The starting design was a 63-residue minibinder modelled against a histidine phosphatase family protein from Mucilaginibacter.

Target sequence: MKKLLLIRHAKAVHDLSYDDFERPLRKSGIKDAEFMAERLLAEKIIPQKLFTSPALRTLSTADIFTQFLSLSKPKEDIRIYEASRLTLVNLINGFDDKFDFVGLVGHNPAMEQVIHYLTGQLVDFPTCAIALIEFEMDSWEMISAGMGTVKWYSIPKED

Starting binder sequence: MSEKFFKVFLNRFLEFIAKRKDPEKSARKFKKALVDFVSDDQNEEMSKAFEELLKELRKKRGQ

Folding the sequences together gives this model.
Amino acid sequence: MKKLLLIRHAKAVHDLSYDDFERPLRKSGIKDAEFMAERLLAEKIIPQKLFTSPALRTLSTADIFTQFLSLSKPKEDIRIYEASRLTLVNLINGFDDKFDFVGLVGHNPAMEQVIHYLTGQLVDFPTCAIALIEFEMDSWEMISAGMGTVKWYSIPKED
Amino acid sequence: MSEKFFKVFLNRFLEFIAKRKDPEKSARKFKKALVDFVSDDQNEEMSKAFEELLKELRKKRGQ
């Protein structure tokens, strides 16, 4: 069984003076990420490895989850930044099979597109949304269209 | 900001700034952006850390 935790970065500033790659999280985004990380901890949804885009907003989001869940330092992968759905699926297919539960912090629209591609499910994926997808597979390389099921889904809202 | 998260965020910002084309400009922008998130003591610590990073980067480039 393989498990994939998809996390969209938390809310970032929209100040046009920042290059997109450098946009920092907003204060509300930091609070949302803390809230969602506490939810994962309470549900005992804890990945073995966390990958992230190297954009500041995804790095910062990943750092918050890492601190709350006591994970190793997130692994940066530039392919996640502004990725197409195809690029993300190819990245997921390349995960090391010694890890059965992997998380990924990335960007829309690719996150919504990947969820739909892997599961056939349509979900709203606002900033800091989280989806847990399970696959009845032993190899990341074999994961393809329609093979996953969304087992847990949450957004930064009360109840 | 809690001290635990502040230390993690500060280290992340230092690493990120060091990789920018213009680290001094980036440091000024981030210092301004973060002032409302941190206590006065945290702001002082952040300012010192940014200045020390920039000093070290200038020193290495001058060699």
């Amino acid at each position: 069984m393989k498990k994939l935790l998809l996390i969209r970065h938390a809310k970032a500033v929209h100040d046009l003076s920042y290059d997109d790659f450098e946009r920092p999280l907003r204060k509300s985004g930091i609070k949302d990420a803390e809230f969602m990380a506490e939810r994962l901890l309470a549900e005992k949804i804890i990945p073995q490895k966390l990958f992230t885009s190297p954009a500041l907003r995804t790095l910062s989001t990943a750092d918050i989850f890492t601190q709350f869940l006591s994970l190793s330092k997130p692994k940066e992968d530039i392919r996640i930044y502004e990725a197409s759905r195809l690029t993300l699926v190819n990245l997921i297919n390349g995960f090391d099979d010694k890890f059965d539960f992997v998380g990924l912090v990335g960007h829309n629209p690719a996150m919504e597109q990947v969820i739909h591609y892997l599961t056939g499910q349509l979900v709203d994926f606002p900033t800091c949304a989280i989806a847990l997808i399970e696959f009845e597979m032993d190899s990341w390389e074999m994961i393809s269209a329609g093979m996953g099921t969304v087992k847990w889904y949450s957004i930064p809202k009360e109840d | 900001m809690s001290e635990k998260f502040f230390k993690v965020f500060l280290n992340r910002f230092l690493e990120f700034i060091a990789k920018r084309k213009d680290p001094e400009k980036s440091a000024r922008k981030f210092k301004k952006a973060l002032v409302d998130f941190v206590s006065d003591d945290q702001n002082e610590e952040m300012s010192k850390a940014f200045e020390e990073l920039l000093k070290e980067l200038r020193k290495k480039r001058g060699q």

Helix 1 of the binder supplied most of the interface. Its F5, V8, F9, F13 and F16 lay along a surface that included target F68, I64, I30, L59 and L56, while its R12 and E15 formed salt bridges. Helix 2 rested against target Y18, and the binder's loop residues R20 and F37 added further contacts.

Every structure and outcome here was computed rather than measured, with each effect based on how a structure prediction model rated the interface. Each step edited the incumbent, the best design so far. Residues belong to the binder unless marked as the target's.

## Step 1: K32A

K32, on helix 2, had no consistent contact with the target. For the K32A variant, binding was expected to be weaker than the incumbent's, and the edit was dropped. The alanine found no partner either, but K29 lost its backbone hydrogen bond to target Y18, suggesting an indirect effect on how helix 2 sat.

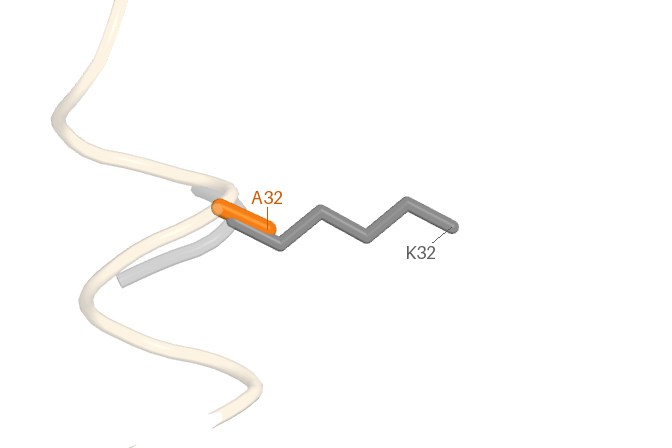
K32A is shown with the old side chain gray and the new one orange; target residues, blue in close-ups, are too distant to appear here. Each close-up shows one of several predicted models, with close polar atoms joined by dashes; the text counts only contacts that most of the models share.

## Step 2: L34F

L34, also on helix 2, made no lasting target contact. Introduced into this binder, L34F was a predicted setback for binding and was set aside. The new ring did reach target P24, so the contacts alone did not explain the result.

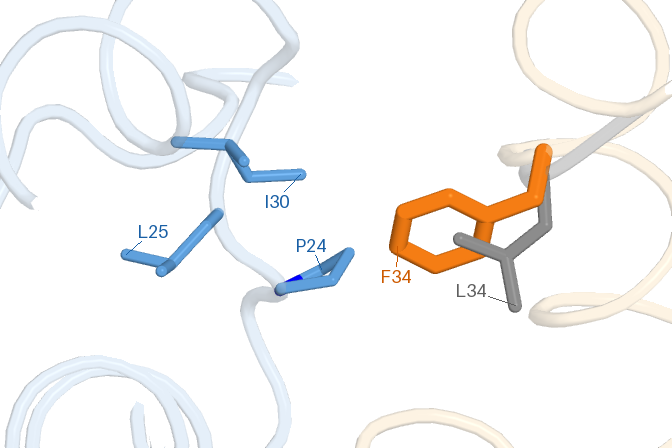
L34F is shown with target P24, L25 and I30.

## Step 3: F5V and F16N

On helix 1, F5 lay against target E34, Q67 and F68, and F16 against target F21, E22, L56 and L59. Following F5V and F16N, predicted binding was sharply reduced, and the incumbent stayed. The binder could no longer be placed reliably. Removing two aromatic rings probably cost much nonpolar packing, though the blame could not be divided.

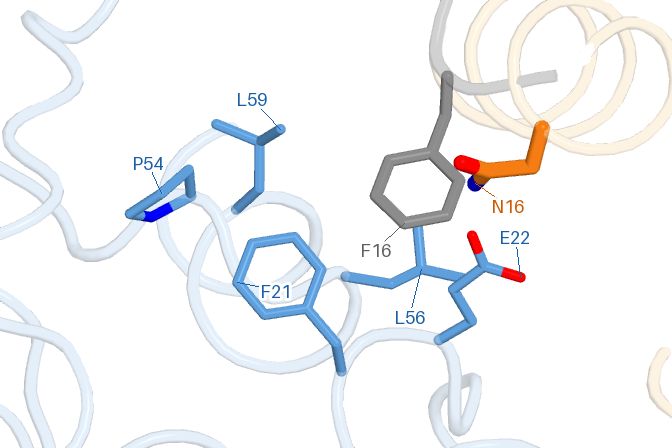
F16N is shown with target F21, E22, L56 and L59.

## Step 4: S26Y and D36A

S26 on helix 2 only grazed target E22, and the loop residue D36 only grazed target K27. Set against the incumbent, the S26Y and D36A variant was far inferior in modelled binding and was discarded. No trustworthy arrangement of the complex emerged. The tyrosine may have crowded the interface, or the alanine may have unsettled the loop.

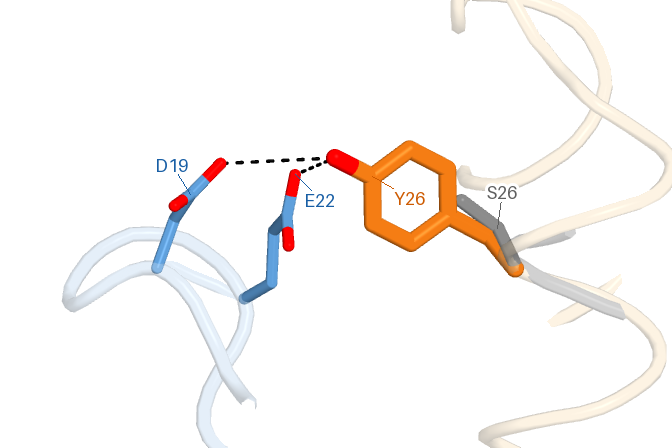
S26Y is shown beside target D19 and E22.

## Step 5: R20Y

R20, in the loop after helix 1, leaned on target F21 and E22. For the R20Y variant, binding was expected to be much weaker, so the arginine stayed. The tyrosine merely brushed target E22. Although F30 gained contact with that glutamate, E15 lost its salt bridge to target K73 and F37 left target I30. A rigid ring probably could not follow the path of the flexible, positive arginine beside an acidic residue.

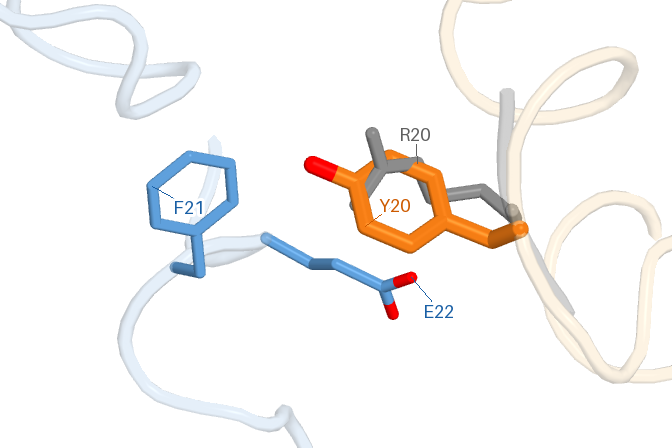
R20Y is shown with target F21 and E22.

## Step 6: D22E

The binder's D22 sat in the same loop, without a regular target partner. D22E was predicted to be an essentially neutral change for binding and was not carried forward. The glutamate also stayed clear of the target, and keeping the charge while adding one methylene presumably disturbed little.

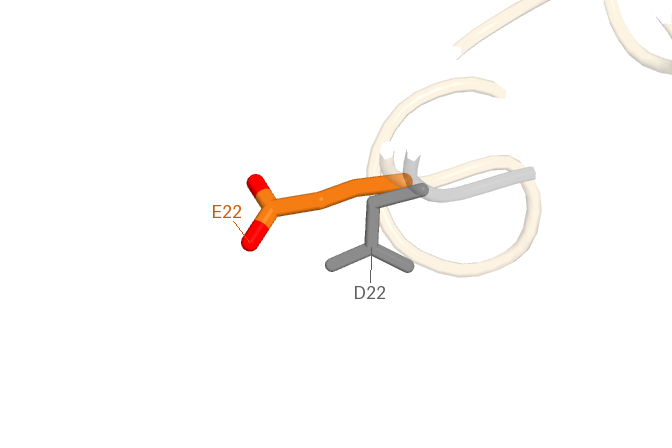
D22E is shown with no target residue near enough to draw.

## Step 7: F16M

F16 sat among target F21, E22, L56 and L59. Following F16M alone, computed binding was greatly reduced, and the edit was rejected. The binder's placement became too uncertain to read contacts from. Methionine is nonpolar but slim and flexible, so this patch seemed to need a particular shape as well as hydrophobicity.

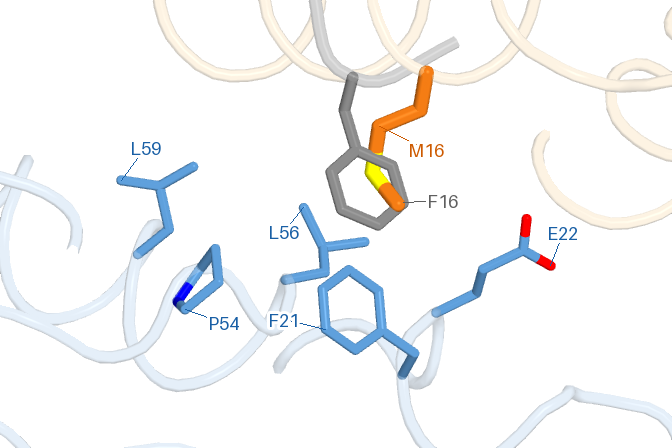
F16M is shown among target F21, E22, P54, L56 and L59.

## Step 8: F16Y

F16Y added a hydroxyl to the ring that met target F21, E22, L56 and L59. Compared with the incumbent, the variant was far inferior in predicted binding, and phenylalanine remained. Again there was no dependable bound position. The patch may have lacked room for the hydroxyl, or a hydrogen-bond partner to offset the cost of burying it.

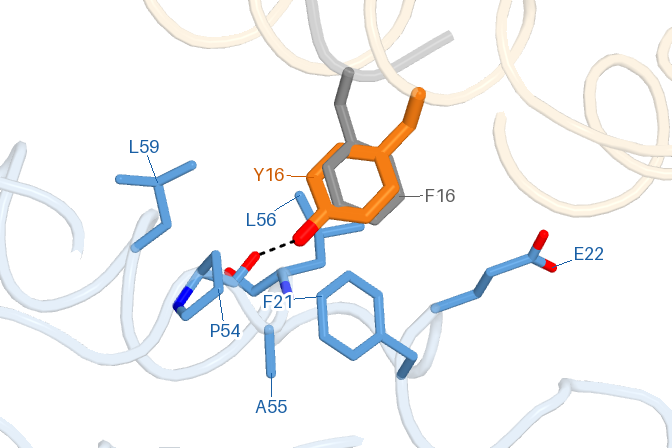
F16Y is shown among target F21, E22, A55, L56 and L59.

## Step 9: F5N and A33V

F5 touched target E34, Q67 and F68, while A33 on helix 2 just reached target Y18. With F5N and A33V, binding was expected to be weaker than the incumbent's, and neither was kept. N5 hydrogen-bonded to target E34 and Q67, and V33 settled against target Y18. The new bonds may not have repaid the cost of stripping water from the amide, or the branched valine may have suited its helix poorly.

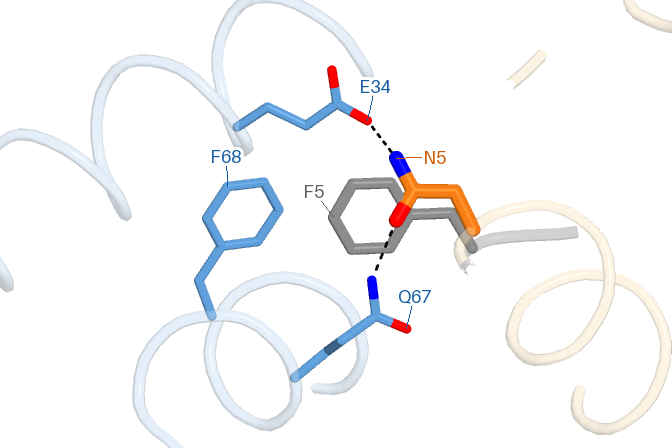
F5N is shown with target E34, Q67 and F68.

## Step 10: R12I and F37V

R12 on helix 1 lay on target L59 and formed salt bridges with target D63 and E76. The loop residue F37 covered target R26, K27 and I30. Introduced together, R12I and F37V were a predicted setback and were dropped. I12 touched target L59 and D63 but could form no salt bridge, V37 no longer reached target R26, and F16 slipped off target L59. Lost charge pairing and reduced packing were both plausible causes.

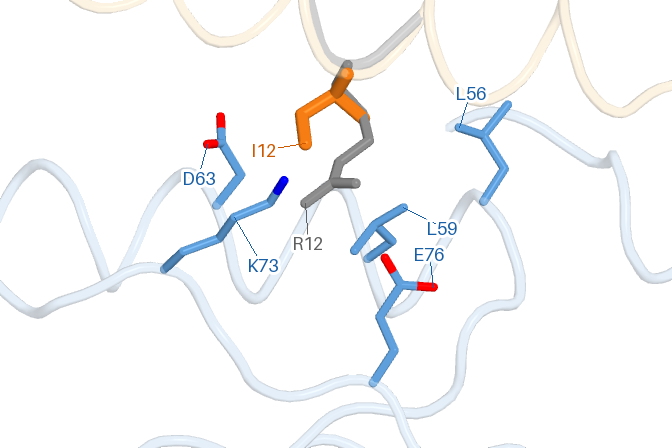
R12I is shown with target L59, D63 and E76.

## Step 11: F5T and L34F

F5 still rested on target E34, Q67 and F68, and L34 had no stable partner. Following F5T and L34F, predicted binding was enhanced, and this variant became the incumbent. T5 both touched and hydrogen-bonded to target E34, while the binder's F34 met target P24 and I30. F9 gained target L25, although R12 lost its salt bridge to target E76.

L34F alone had been unfavorable, so the smaller residue at position 5 may have let the binder settle and bring the new ring onto target I30. F5T was not tested alone, and the gain belonged to the pair.

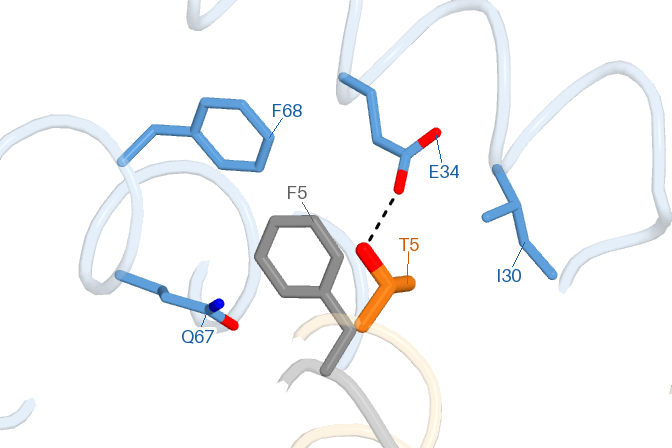
F5T is shown with target I30, E34, Q67 and F68.

## Step 12: F9L

F9, midway along helix 1, contacted target L25, I30, S60 and I64. Set against the new incumbent, the F9L variant was superior in modelled binding and replaced it. The leucine gave up target L25 but kept the others, while T5 gained target I64 and R12 added packing against target D63. A less bulky nonpolar side chain probably let the helix lie closer.

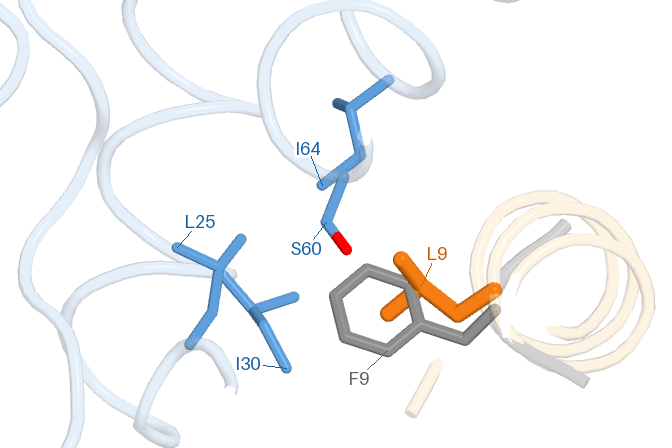
F9L is shown with target L25, I30, S60 and I64.

## Step 13: F16L

F16 still occupied the patch of target F21, E22, L56 and L59. For the F16L variant, expected binding was weaker, and the incumbent stood. The leucine only skimmed target L56. R12 and F13 lost that residue and L9 lost target I30, despite new contacts elsewhere, including a salt bridge from K29 to target E22. Leucine apparently underfilled the patch and let the binder shift.

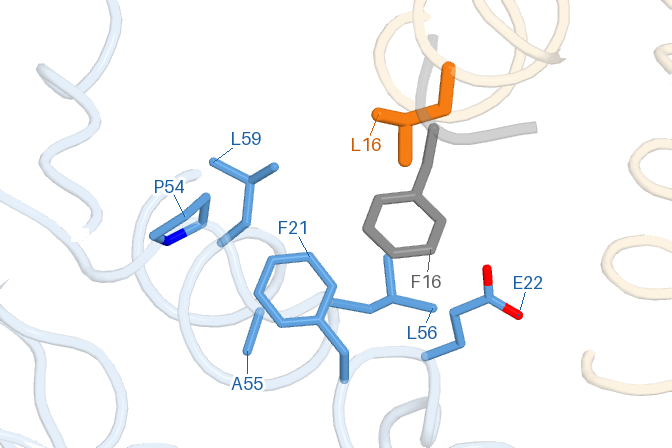
F16L is shown among target F21, E22, L56 and L59.

## Step 14: F30I

F30 on helix 2 touched target Y18 and L56. Introduced into this binder, F30I was a predicted improvement and was carried forward. The isoleucine kept only target L56. However, K19 gained a salt bridge to target E76, S26 hydrogen-bonded to target E22, and R20 traded a salt bridge with target E22 for packing against target F21. Trimming the bulk may have brought these neighbors into reach.

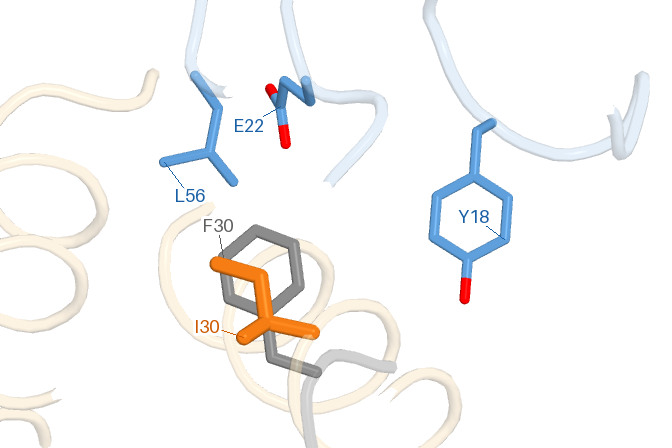
F30I is shown with target Y18, E22 and L56.

## Step 15: K29E

K29 on helix 2 lay along target S17 and Y18, hydrogen-bonding to both. Following K29E, computed binding was essentially unaltered, and the lysine was retained. The glutamate lost target S17 but preserved the packing and backbone hydrogen bond with target Y18. Those contacts need no positive charge, which may explain the tolerance.

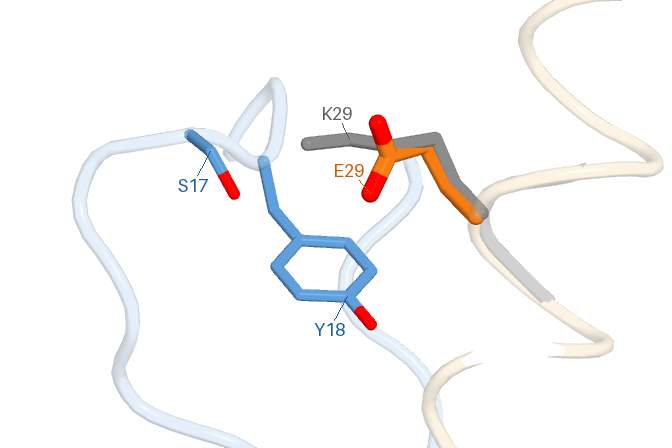
K29E is shown beside target S17 and Y18.

## Step 16: V8H

V8 on helix 1 sat against target D63 and Q67. Compared with the incumbent, the V8H variant was inferior in predicted binding and was not adopted. The histidine kept only target Q67. T5 gained a hydrogen bond to that glutamine but lost its packing against target E34, and L9 left target I64. The larger, polar ring probably nudged the helix out of position.

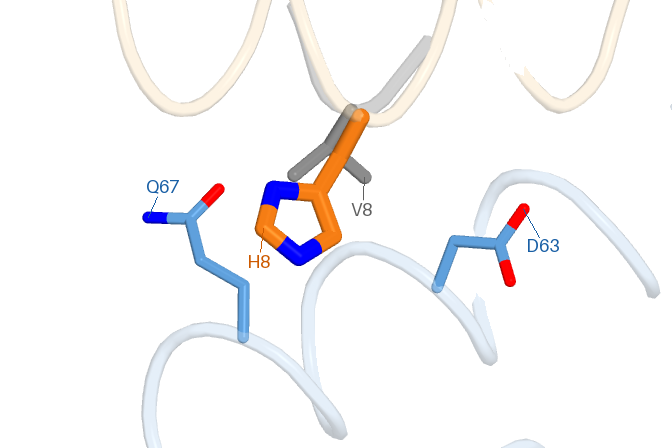
V8H is shown with target D63 and Q67.

## Step 17: F16I and F37H

F16 engaged target F21, E22, L56 and L59, and F37 engaged target R26, K27 and I30. With F16I and F37H, binding was expected to be far weaker, and both were rejected. I16 scarcely reached target L56, and H37 held only target K27, through packing and a hydrogen bond to its backbone. A few contacts formed elsewhere, but those gained in step 14 disappeared. Poorer nonpolar packing at either site could have been responsible.

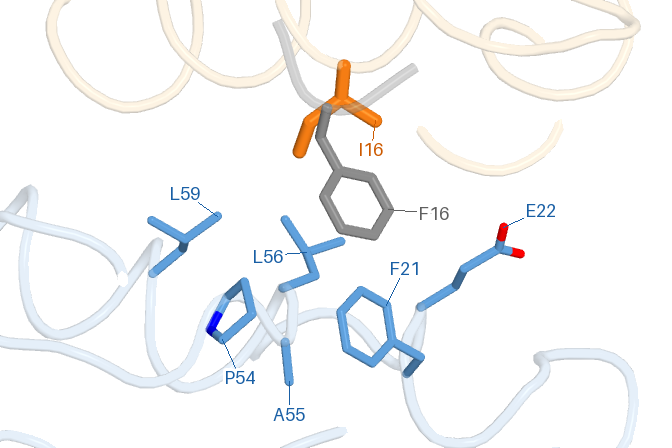
F16I is shown among target F21, E22, L56 and L59.

## The final design

The best design carried F5T, F9L, F30I and L34F. Its predicted binding was far better than the starting design's, and its interface was modelled with confidence.

Final binder sequence: MSEKTFKVLLNRFLEFIAKRKDPEKSARKIKKAFVDFVSDDQNEEMSKAFEELLKELRKKRGQ

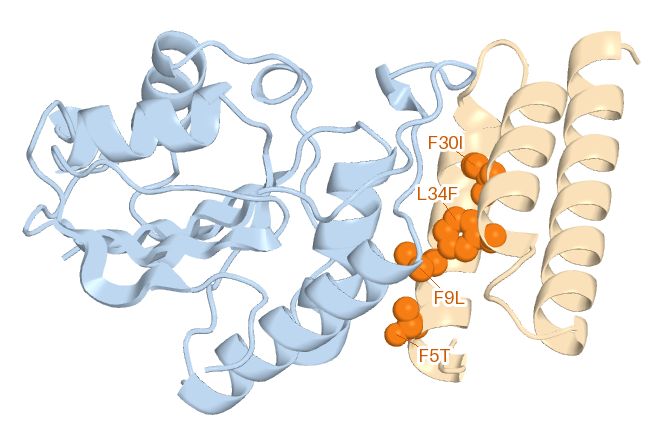
The final complex is shown with the target pale blue, the binder pale orange and the side chains that differ from the start as orange spheres.

## What this target wants

Above all, the predictions favored phenylalanine at binder position 16, against target F21, E22, L56 and L59. Methionine, tyrosine and leucine each fared worse there, as did paired edits containing asparagine or isoleucine. They also favored arginine at 20 beside target E22 and a compact valine at 8. R12, paired with target D63 and E76, and F37, over target R26, K27 and I30, appeared worth keeping, though neither was edited alone.

Elsewhere, fit seemed to matter more than bulk. The predictions preferred leucine at 9, near target I64, and isoleucine at 30, on target L56, over phenylalanine. Threonine at 5, hydrogen-bonded to target E34, was favored together with phenylalanine at 34. Positions 22 and 29 tolerated glutamate. The edits to avoid were any of the tested replacements for F16, tyrosine at 20, histidine at 8, S26Y with D36A, and K32A, which lowered predicted binding from outside the interface.